# Mutating an antibody against a Pseudomonas transcriptional regulator

Our target is a transcriptional regulator from Pseudomonas, or possibly one domain of it: MSMAMTSQQQVEYLIGQVNALVGQIKLAKNSKGELGRIQAAEQLGHLRGYLTSLEHGGLILQQDGGRLHAALDRYAHFLKGHA

We start from this antibody Fv, with each chain numbered sequentially: VH: QVQLQESGPGLVKPSETLSLTCTVSGGSISSNNDYWGWIRQPPGKGLEWIGSIDYTELTEYNPSLKSRVTISVDTSKNQFSLKMNSMTAADTAVYYCARLRIKPNPSSGYYEISFFDYWGQGTLVTVSS VL: QSALTQPPSVSGAPGQRVAISCTGSSANFGGLAIVHWYQQLPRTAPKLLIYGNNQRPSGVPDRFSGSQSGTSASLVITGLQPEDEADYFCQSGLGYIGPLVFGTGTKVTVL

This is the structural model for those sequences.
Amino acid sequence: MSMAMTSQQQVEYLIGQVNALVGQIKLAKNSKGELGRIQAAEQLGHLRGYLTSLEHGGLILQQDGGRLHAALDRYAHFLKGHA
Amino acid sequence: QVQLQESGPGLVKPSETLSLTCTVSGGSISSNNDYWGWIRQPPGKGLEWIGSIDYTELTEYNPSLKSRVTISVDTSKNQFSLKMNSMTAADTAVYYCARLRIKPNPSSGYYEISFFDYWGQGTLVTVSS
Amino acid sequence: QSALTQPPSVSGAPGQRVAISCTGSSANFGGLAIVHWYQQLPRTAPKLLIYGNNQRPSGVPDRFSGSQSGTSASLVITGLQPEDEADYFCQSGLGYIGPLVFGTGTKVTVL
Repeated sequence: MSMAMTSQQQVEYLIGQVNALVGQIKLAKNSKGELGRIQAAEQLGHLRGYLTSLEHGGLILQQDGGRLHAALDRYAHFLKGHA
Repeated sequence: QVQLQESGPGLVKPSETLSLTCTVSGGSISSNNDYWGWIRQPPGKGLEWIGSIDYTELTEYNPSLKSRVTISVDTSKNQFSLKMNSMTAADTAVYYCARLRIKPNPSSGYYEISFFDYWGQGTLVTVSS
Repeated sequence: QSALTQPPSVSGAPGQRVAISCTGSSANFGGLAIVHWYQQLPRTAPKLLIYGNNQRPSGVPDRFSGSQSGTSASLVITGLQPEDEADYFCQSGLGYIGPLVFGTGTKVTVL
């Protein structure tokens, strides 16, 4: 598979990866050990990097980027277990 | 078939807290692809989303209401609940609970869409002295 | 926050076509509308009518259809029937990213 994604496809891909991160966080919440939390935190960092790359490239609307940042920040907070 | 039923008081005094519970039957609240939402409708007016929760307590709130709303879930009873503080006459409405179902987007292979596929019958909450 | 804009009312005679627009929302990504539609018959709870712009759940008659163009979505009722007299709401947003937003609502009157 070698076709480049359009900017809209990249944004949609990121949206789907945020939903997948939600699944990882739910699994981490059920884990007794640290591994699941570490894996979810790593994925969250990867998605922030992906989002930042889209923003630097001008490939995402400012409003959309803002909403994705807010969602990732909310999930980071939830992953820490702070209420 | 999934069924949802709201329960709670129909009358609340001004400044007091509304407390409602939604009981889910015909399915489990502990589903990875479902969120459980509260929506309200003032008489003769439109629908307003209040917030949603999933079985892990991951919660989303309407920003305009967030400061006075708490949604919670009790998986052992297959229920989720709404508390809304500082009620005023403007909060008089029919309150619905509903299931927010997540499905693959049929137009894109990359993300899911979400919509309310099952609704409770609604319960009228009147704020009056 | 900001609701999706719908006309307050539309009307048509039995057998005619009516259309309901749903426009504007900060909940749509890329500026493209992805909306769901609900029918609320008098004194009842809303019922899912269309999801994902144009997908009909089982049991919804094919005279109901939906489409999208740019930032706008549309619900069309052809062959209008007396039982279609109801309020119709669009809804957008993703539950796992940002807020869910309903439209202002449209009353359909069958003349």

All the structures and binding effects we discuss are computed, not measured.

## Round 1

We begin with heavy-chain Tyr111 to Glu, and predicted affinity falls sharply. The tyrosine rests against target Glu12 and Ile15. Glutamate reaches the same residues, but brings a negative charge close to that of Glu12, so repulsion is a likely cause. The starting antibody remains our working design.

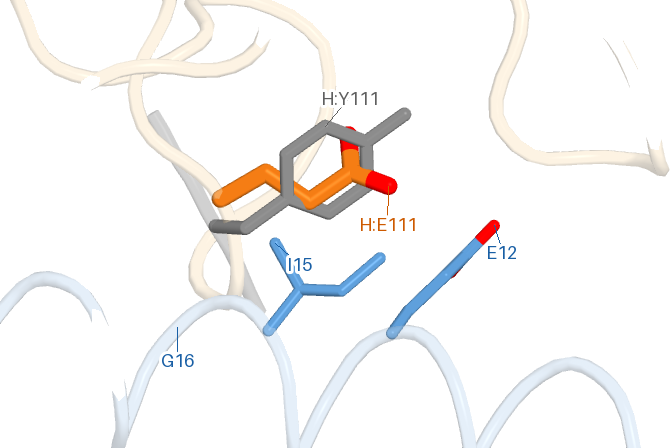
Heavy-chain Tyr111 (gray) to Glu (orange), with target Glu12, Ile15 and Gly16 in blue. Only one of the repeated predictions is pictured each time, with dashes for its possible hydrogen bonds; some don't hold up in repeat predictions, and the text doesn't count them.

## Round 2

Next we pair heavy-chain Ser108 to His with light-chain Tyr96 to Val. The variant is predicted to bind worse. Histidine drops the serine's hydrogen bond to target Glu12. Valine only grazes target Asn19, whereas the tyrosine lies against Ile15 and Asn19 and makes backbone hydrogen bonds to Arg74 and Tyr75. Either mutation could be responsible.

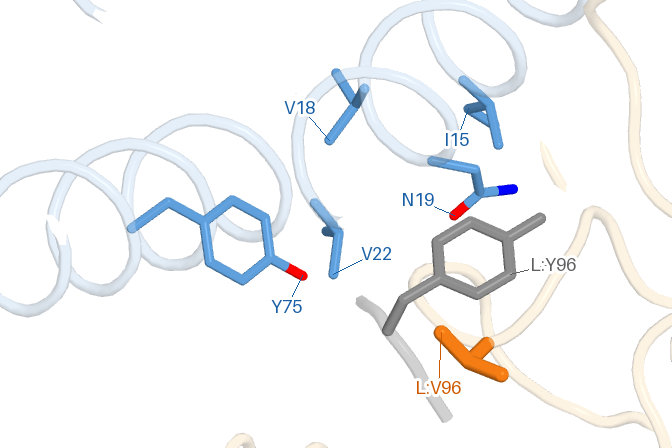
Light-chain Tyr96 to Val, with target Ile15, Asn19 and Tyr75.

## Round 3

Heavy-chain Tyr110 to Pro, together with light-chain Phe29 to Leu, is predicted to be neutral. The tyrosine spreads over target Met5, Gln9, Glu12 and Tyr13, while proline keeps only Glu12. Leucine retains target Ile15 and Asp64 but lets go of Arg67 and Leu68. Some aromatic packing therefore seems dispensable, though the working design stays unchanged.

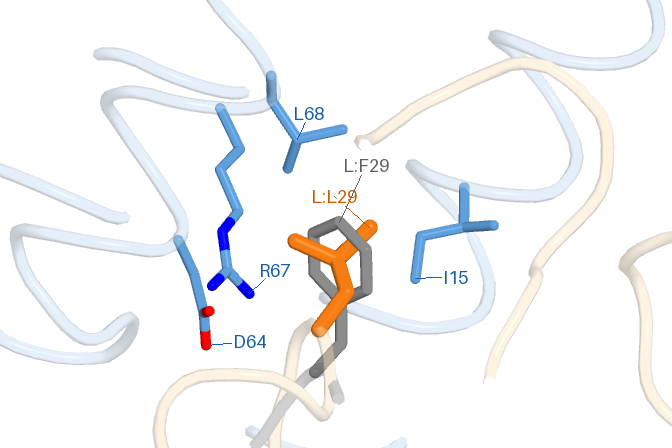
Light-chain Phe29 to Leu, with target Ile15, Asp64, Arg67 and Leu68.

## Round 4

Now take heavy-chain Tyr111 to Phe. Predicted affinity holds about level, and we keep the tyrosine. Without its hydroxyl, the ring leaves target Glu12 but still covers Ile15. Read alongside round 1, this suggests that an uncharged ring suits the site and the hydroxyl adds little.

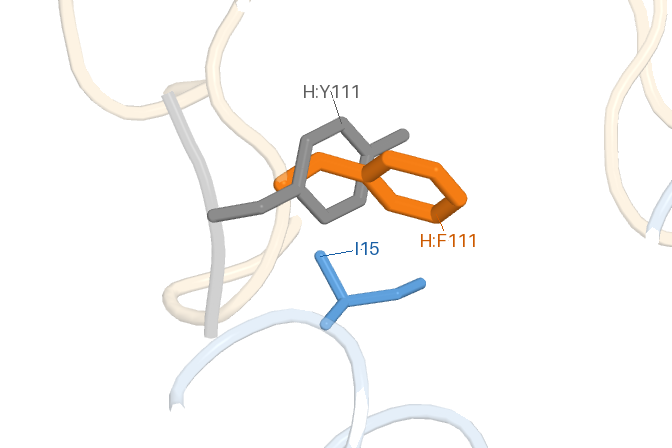
Heavy-chain Tyr111 to Phe beside target Ile15, with the old binder laid onto the new pose.

## Round 5

With light-chain Ile97 to Asp, the predicted effect is negative. Isoleucine sits among target Ile15, Val18, Arg67, Leu68 and Ala71, a largely hydrophobic patch. Aspartate trades that for a salt bridge to target Arg74 and a hydrogen bond to Tyr75. These polar contacts apparently cannot repay the lost packing.

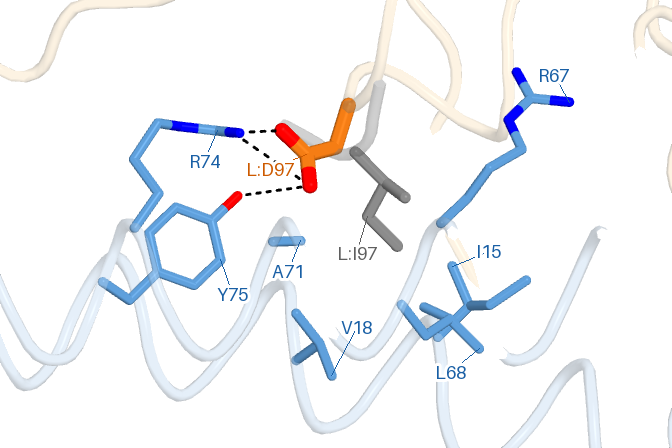
Light-chain Ile97 to Asp, with target Ile15, Val18, Ala71, Arg74 and Tyr75.

## Round 6

Heavy-chain Thr56 to Ser is predicted to be neutral. Both side chains lean on target Lys26, so the extra methyl group of threonine seems to matter little here. Threonine stays.

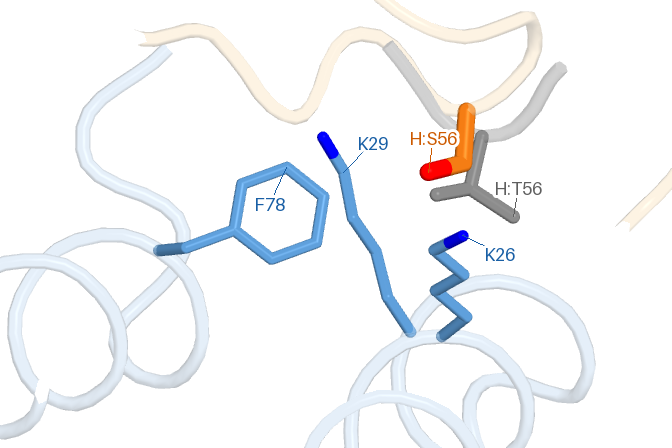
Heavy-chain Thr56 to Ser, with target Lys26, Lys29 and Phe78.

## Round 7

Here we have two light-chain mutations, Ser26 to Arg and Ile97 to Leu, and the result is inferior by the score. Arginine loses the serine's backbone hydrogen bond to target Arg67 and merely skims the surface. Leucine keeps target Ile15 and Leu68 but gives up Val18, Arg67 and Ala71. We cannot separate the two effects.

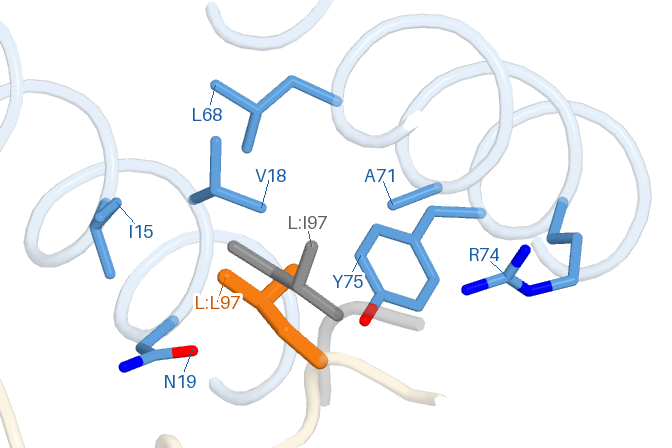
Light-chain Ile97 to Leu, with target Ile15, Val18, Leu68 and Ala71.

## Round 8

We turn to light-chain Phe29 to Ile, and predicted affinity rises. Isoleucine keeps target Ile15, releases Asp64, Arg67 and Leu68, and gains a backbone hydrogen bond to Gln8. Light-chain Gly31 and Leu32 also engage that glutamine, so the benefit may come from the loop settling differently. This becomes the working design.

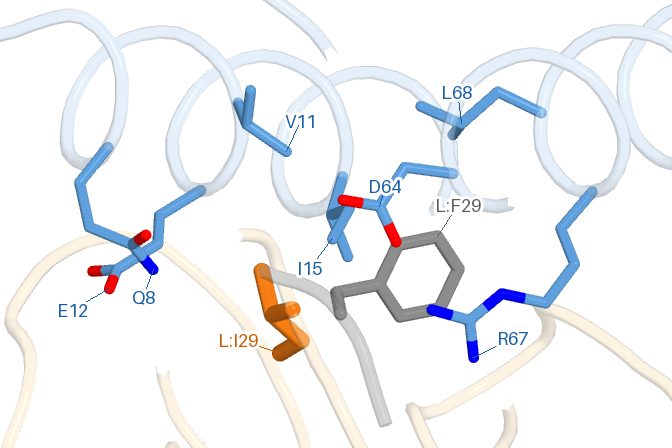
Light-chain Phe29 to Ile, with target Gln8, Ile15, Asp64, Arg67 and Leu68.

## Round 9

Now we combine heavy-chain Glu60 to Asp with light-chain Ile29 back to Phe. The pair is predicted to be beneficial, and we carry both forward. Phenylalanine recovers target Asp64, Arg67 and Leu68 while keeping the backbone bond to Gln8.

Aspartate, one methylene shorter than glutamate, preserves the packing and salt bridge with target Arg74. The new contacts lie further along its loop: heavy-chain Tyr55 hydrogen-bonds to target Asn30, while heavy-chain Thr56 rests on target Lys29 and heavy-chain Glu57 forms a salt bridge with it. Perhaps the shorter acid draws this loop, CDR-H2, closer.

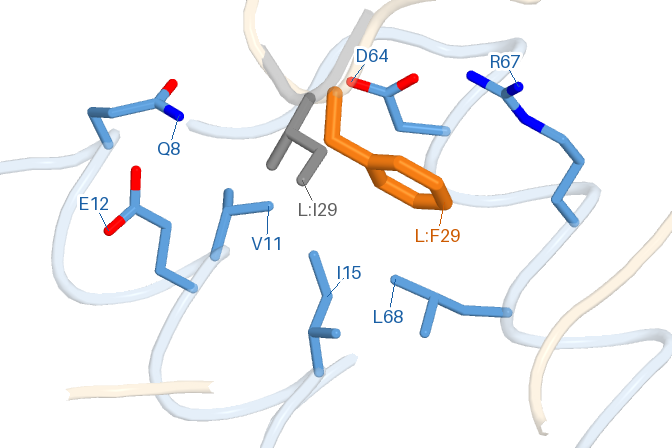
Light-chain Ile29 to Phe, with target Gln8, Ile15, Asp64, Arg67 and Leu68.

## Round 10

With heavy-chain Asp54 to Ala and light-chain Leu94 to Gln, the antibody is predicted to bind far worse. The model cannot place it reliably, so we can reason only from the old contacts. The aspartate forms a salt bridge with target Lys26, whereas the leucine just brushes target Ile15. Losing that bridge is a plausible cause, but it is not tested alone.

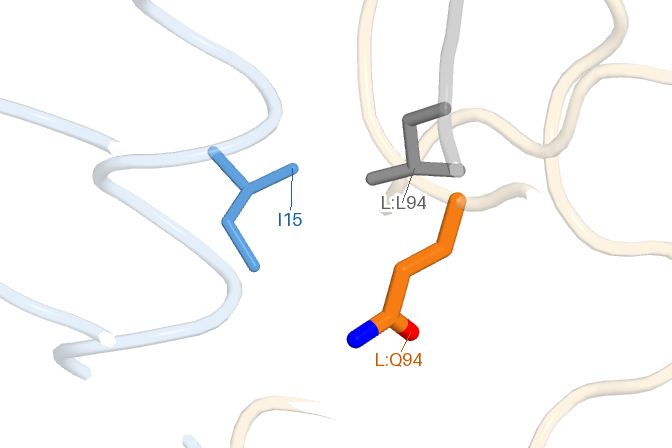
Light-chain Leu94 to Gln near target Ile15, with the variant laid onto the earlier design's pose.

## Round 11

Light-chain Gly98 to Glu is predicted to be deleterious. Glycine hardly reaches target Arg67, while glutamate lies against it and forms a salt bridge. But look at the heavy chain: despite new contacts with target Lys26, its Asn32, Tyr55 and Thr56 lose their holds on target Lys26, Asn30 and Lys29, respectively. The local gain may be outweighed by this distant rearrangement.

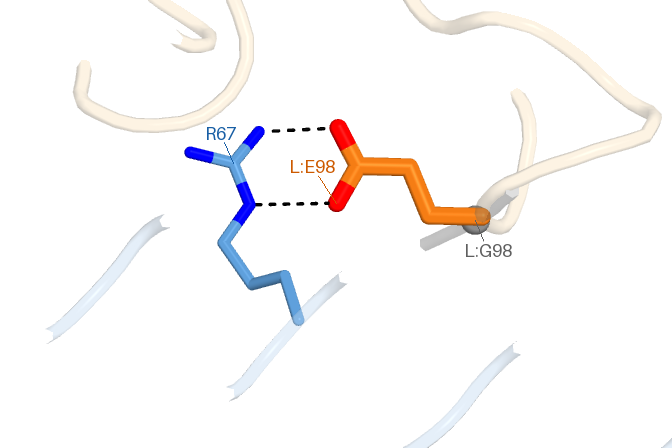
Light-chain Gly98 to Glu, with target Arg67.

## Round 12

Next come heavy-chain Asn32 to Asp and heavy-chain Asp60 back to Glu. The predicted effect is strongly negative. Position 32 loses its backbone hydrogen bond to target Lys26. Glutamate still pairs with target Arg74, yet the CDR-H2 contacts with target Lys29 and Asn30 disappear. That fits our reading of round 9, although both mutations may contribute.

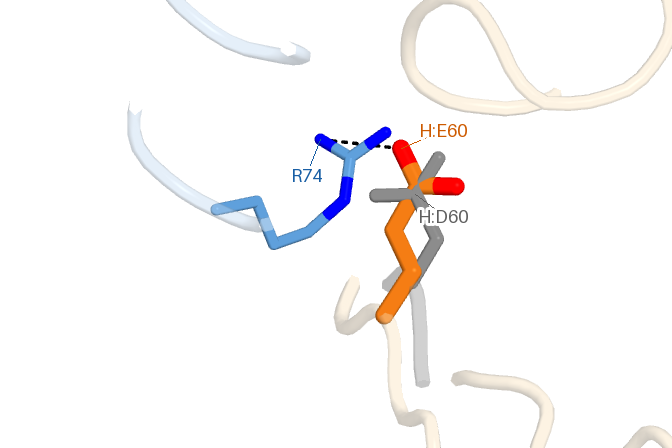
Heavy-chain Asp60 to Glu, with target Arg74.

## Round 13

Heavy-chain Tyr55 to Leu, paired with light-chain Leu94 to His, is far inferior by the score. Leucine has no hydroxyl to replace the tyrosine's hydrogen bond to target Asn30, and the neighbouring contacts with target Lys29 go too. Position 94 stays marginal, grazing target Asn19 instead of Ile15. The heavy-chain losses look the likelier cause, but neither mutation is isolated.

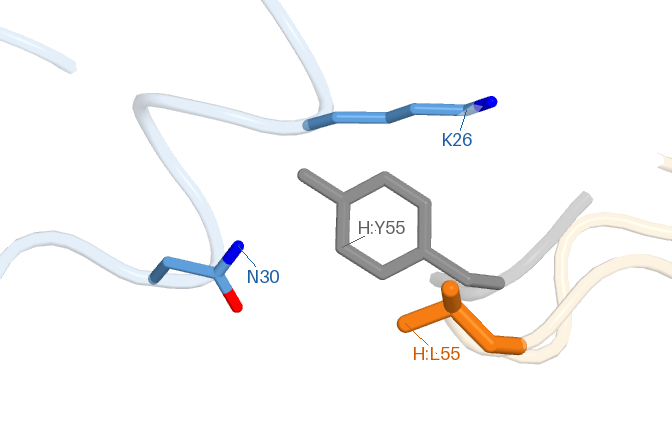
Heavy-chain Tyr55 to Leu, with target Lys26 and Asn30.

## Round 14

What about light-chain Ile97 to Leu on its own? Predicted affinity falls steeply. In the working design, isoleucine fits against target Val18, Arg67 and Ala71, with a backbone hydrogen bond to Arg74. Leucine exchanges these for target Leu68. The two side chains are the same size, so the position of the branch seems to matter.

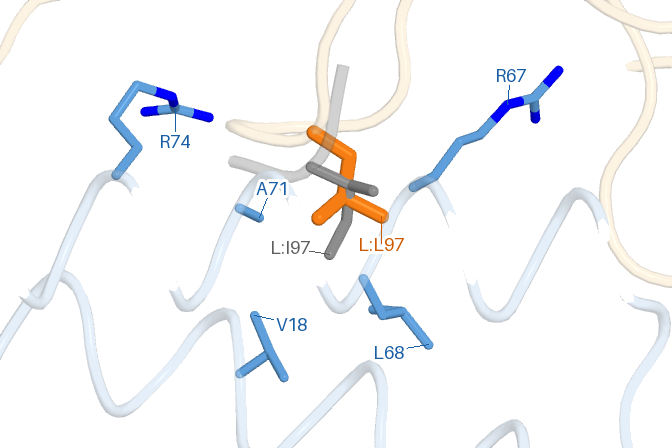
Light-chain Ile97 to Leu, with target Val18, Arg67, Leu68, Ala71 and Arg74.

## Round 15

Together, heavy-chain Tyr55 to Asn and light-chain Tyr96 to Ile are predicted to be strongly deleterious. Asparagine loses the bond to target Asn30, perhaps because it is too short, and the loop again releases target Lys29. Isoleucine meets target Val22 in place of the tyrosine's Ile15, Val18 and Asn19. Both sites lose something, and we cannot apportion the cost.

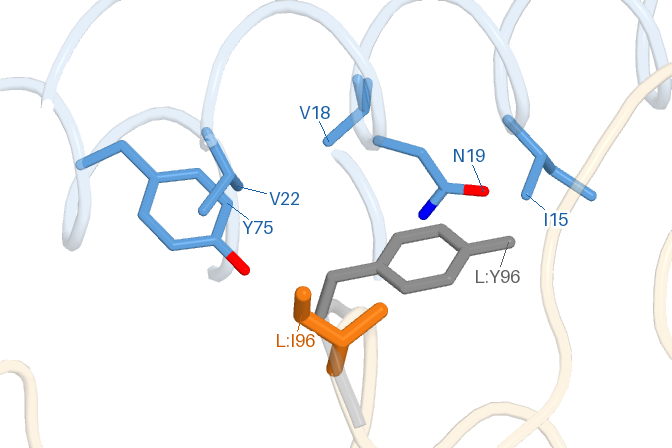
Light-chain Tyr96 to Ile, with target Ile15, Val18, Asn19 and Val22.

## Round 16

For light-chain Tyr96 to Phe, the predicted effect is large and negative. The ring keeps target Asn19 but shifts from Ile15 and Val18 to Val22, and light-chain Pro99 leaves target Arg67. The backbone bond to target Tyr75 survives, joined by one to Arg74. These contacts do not really explain why removing a hydroxyl costs so much.

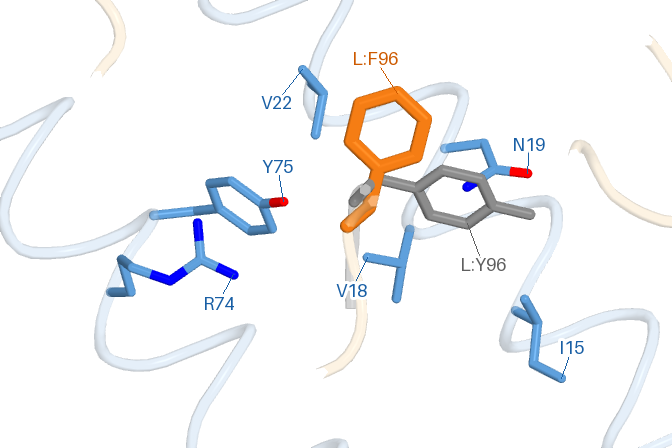
Light-chain Tyr96 to Phe, with target Ile15, Val18, Asn19, Val22 and Tyr75.

## What this target wants

Our best design is the one from round 9: VH: QVQLQESGPGLVKPSETLSLTCTVSGGSISSNNDYWGWIRQPPGKGLEWIGSIDYTELTDYNPSLKSRVTISVDTSKNQFSLKMNSMTAADTAVYYCARLRIKPNPSSGYYEISFFDYWGQGTLVTVSS VL: QSALTQPPSVSGAPGQRVAISCTGSSANFGGLAIVHWYQQLPRTAPKLLIYGNNQRPSGVPDRFSGSQSGTSASLVITGLQPEDEADYFCQSGLGYIGPLVFGTGTKVTVL

It is predicted to bind far better than the start, with a confidently modelled interface. Because light-chain position 29 returns to phenylalanine, the only net mutation is heavy-chain Glu60 to Asp, which therefore earns the credit.

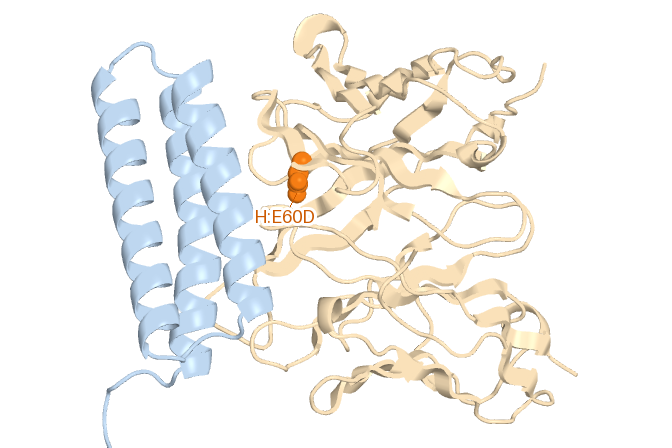
The whole final complex, with the target pale blue, the binder pale orange and heavy-chain Glu60 to Asp as orange spheres.

On the heavy chain, the predictions favor acids facing the target's basic residues: Asp54 at target Lys26, Glu57 at target Lys29 and, best supported, the short Asp60 at target Arg74. They also appear to favor Tyr55 reaching target Asn30, although positions 54 and 55 change only in pairs and position 57 is never varied. At heavy-chain 111, either tyrosine or phenylalanine serves against target Ile15.

On the light chain, they favor a precise fit to the helical surface around target Ile15, Val18 and Ala71, with tyrosine at 96 and isoleucine at 97. Light-chain 29 seems more accommodating of other hydrophobic side chains.

The predictions argue against an acid at heavy-chain 111, beside target Glu12, and against acids at light-chain 97 or 98, whose new salt bridges come with lost contacts. They also disfavor even close substitutes at the central light-chain positions, namely phenylalanine at 96 and leucine at 97.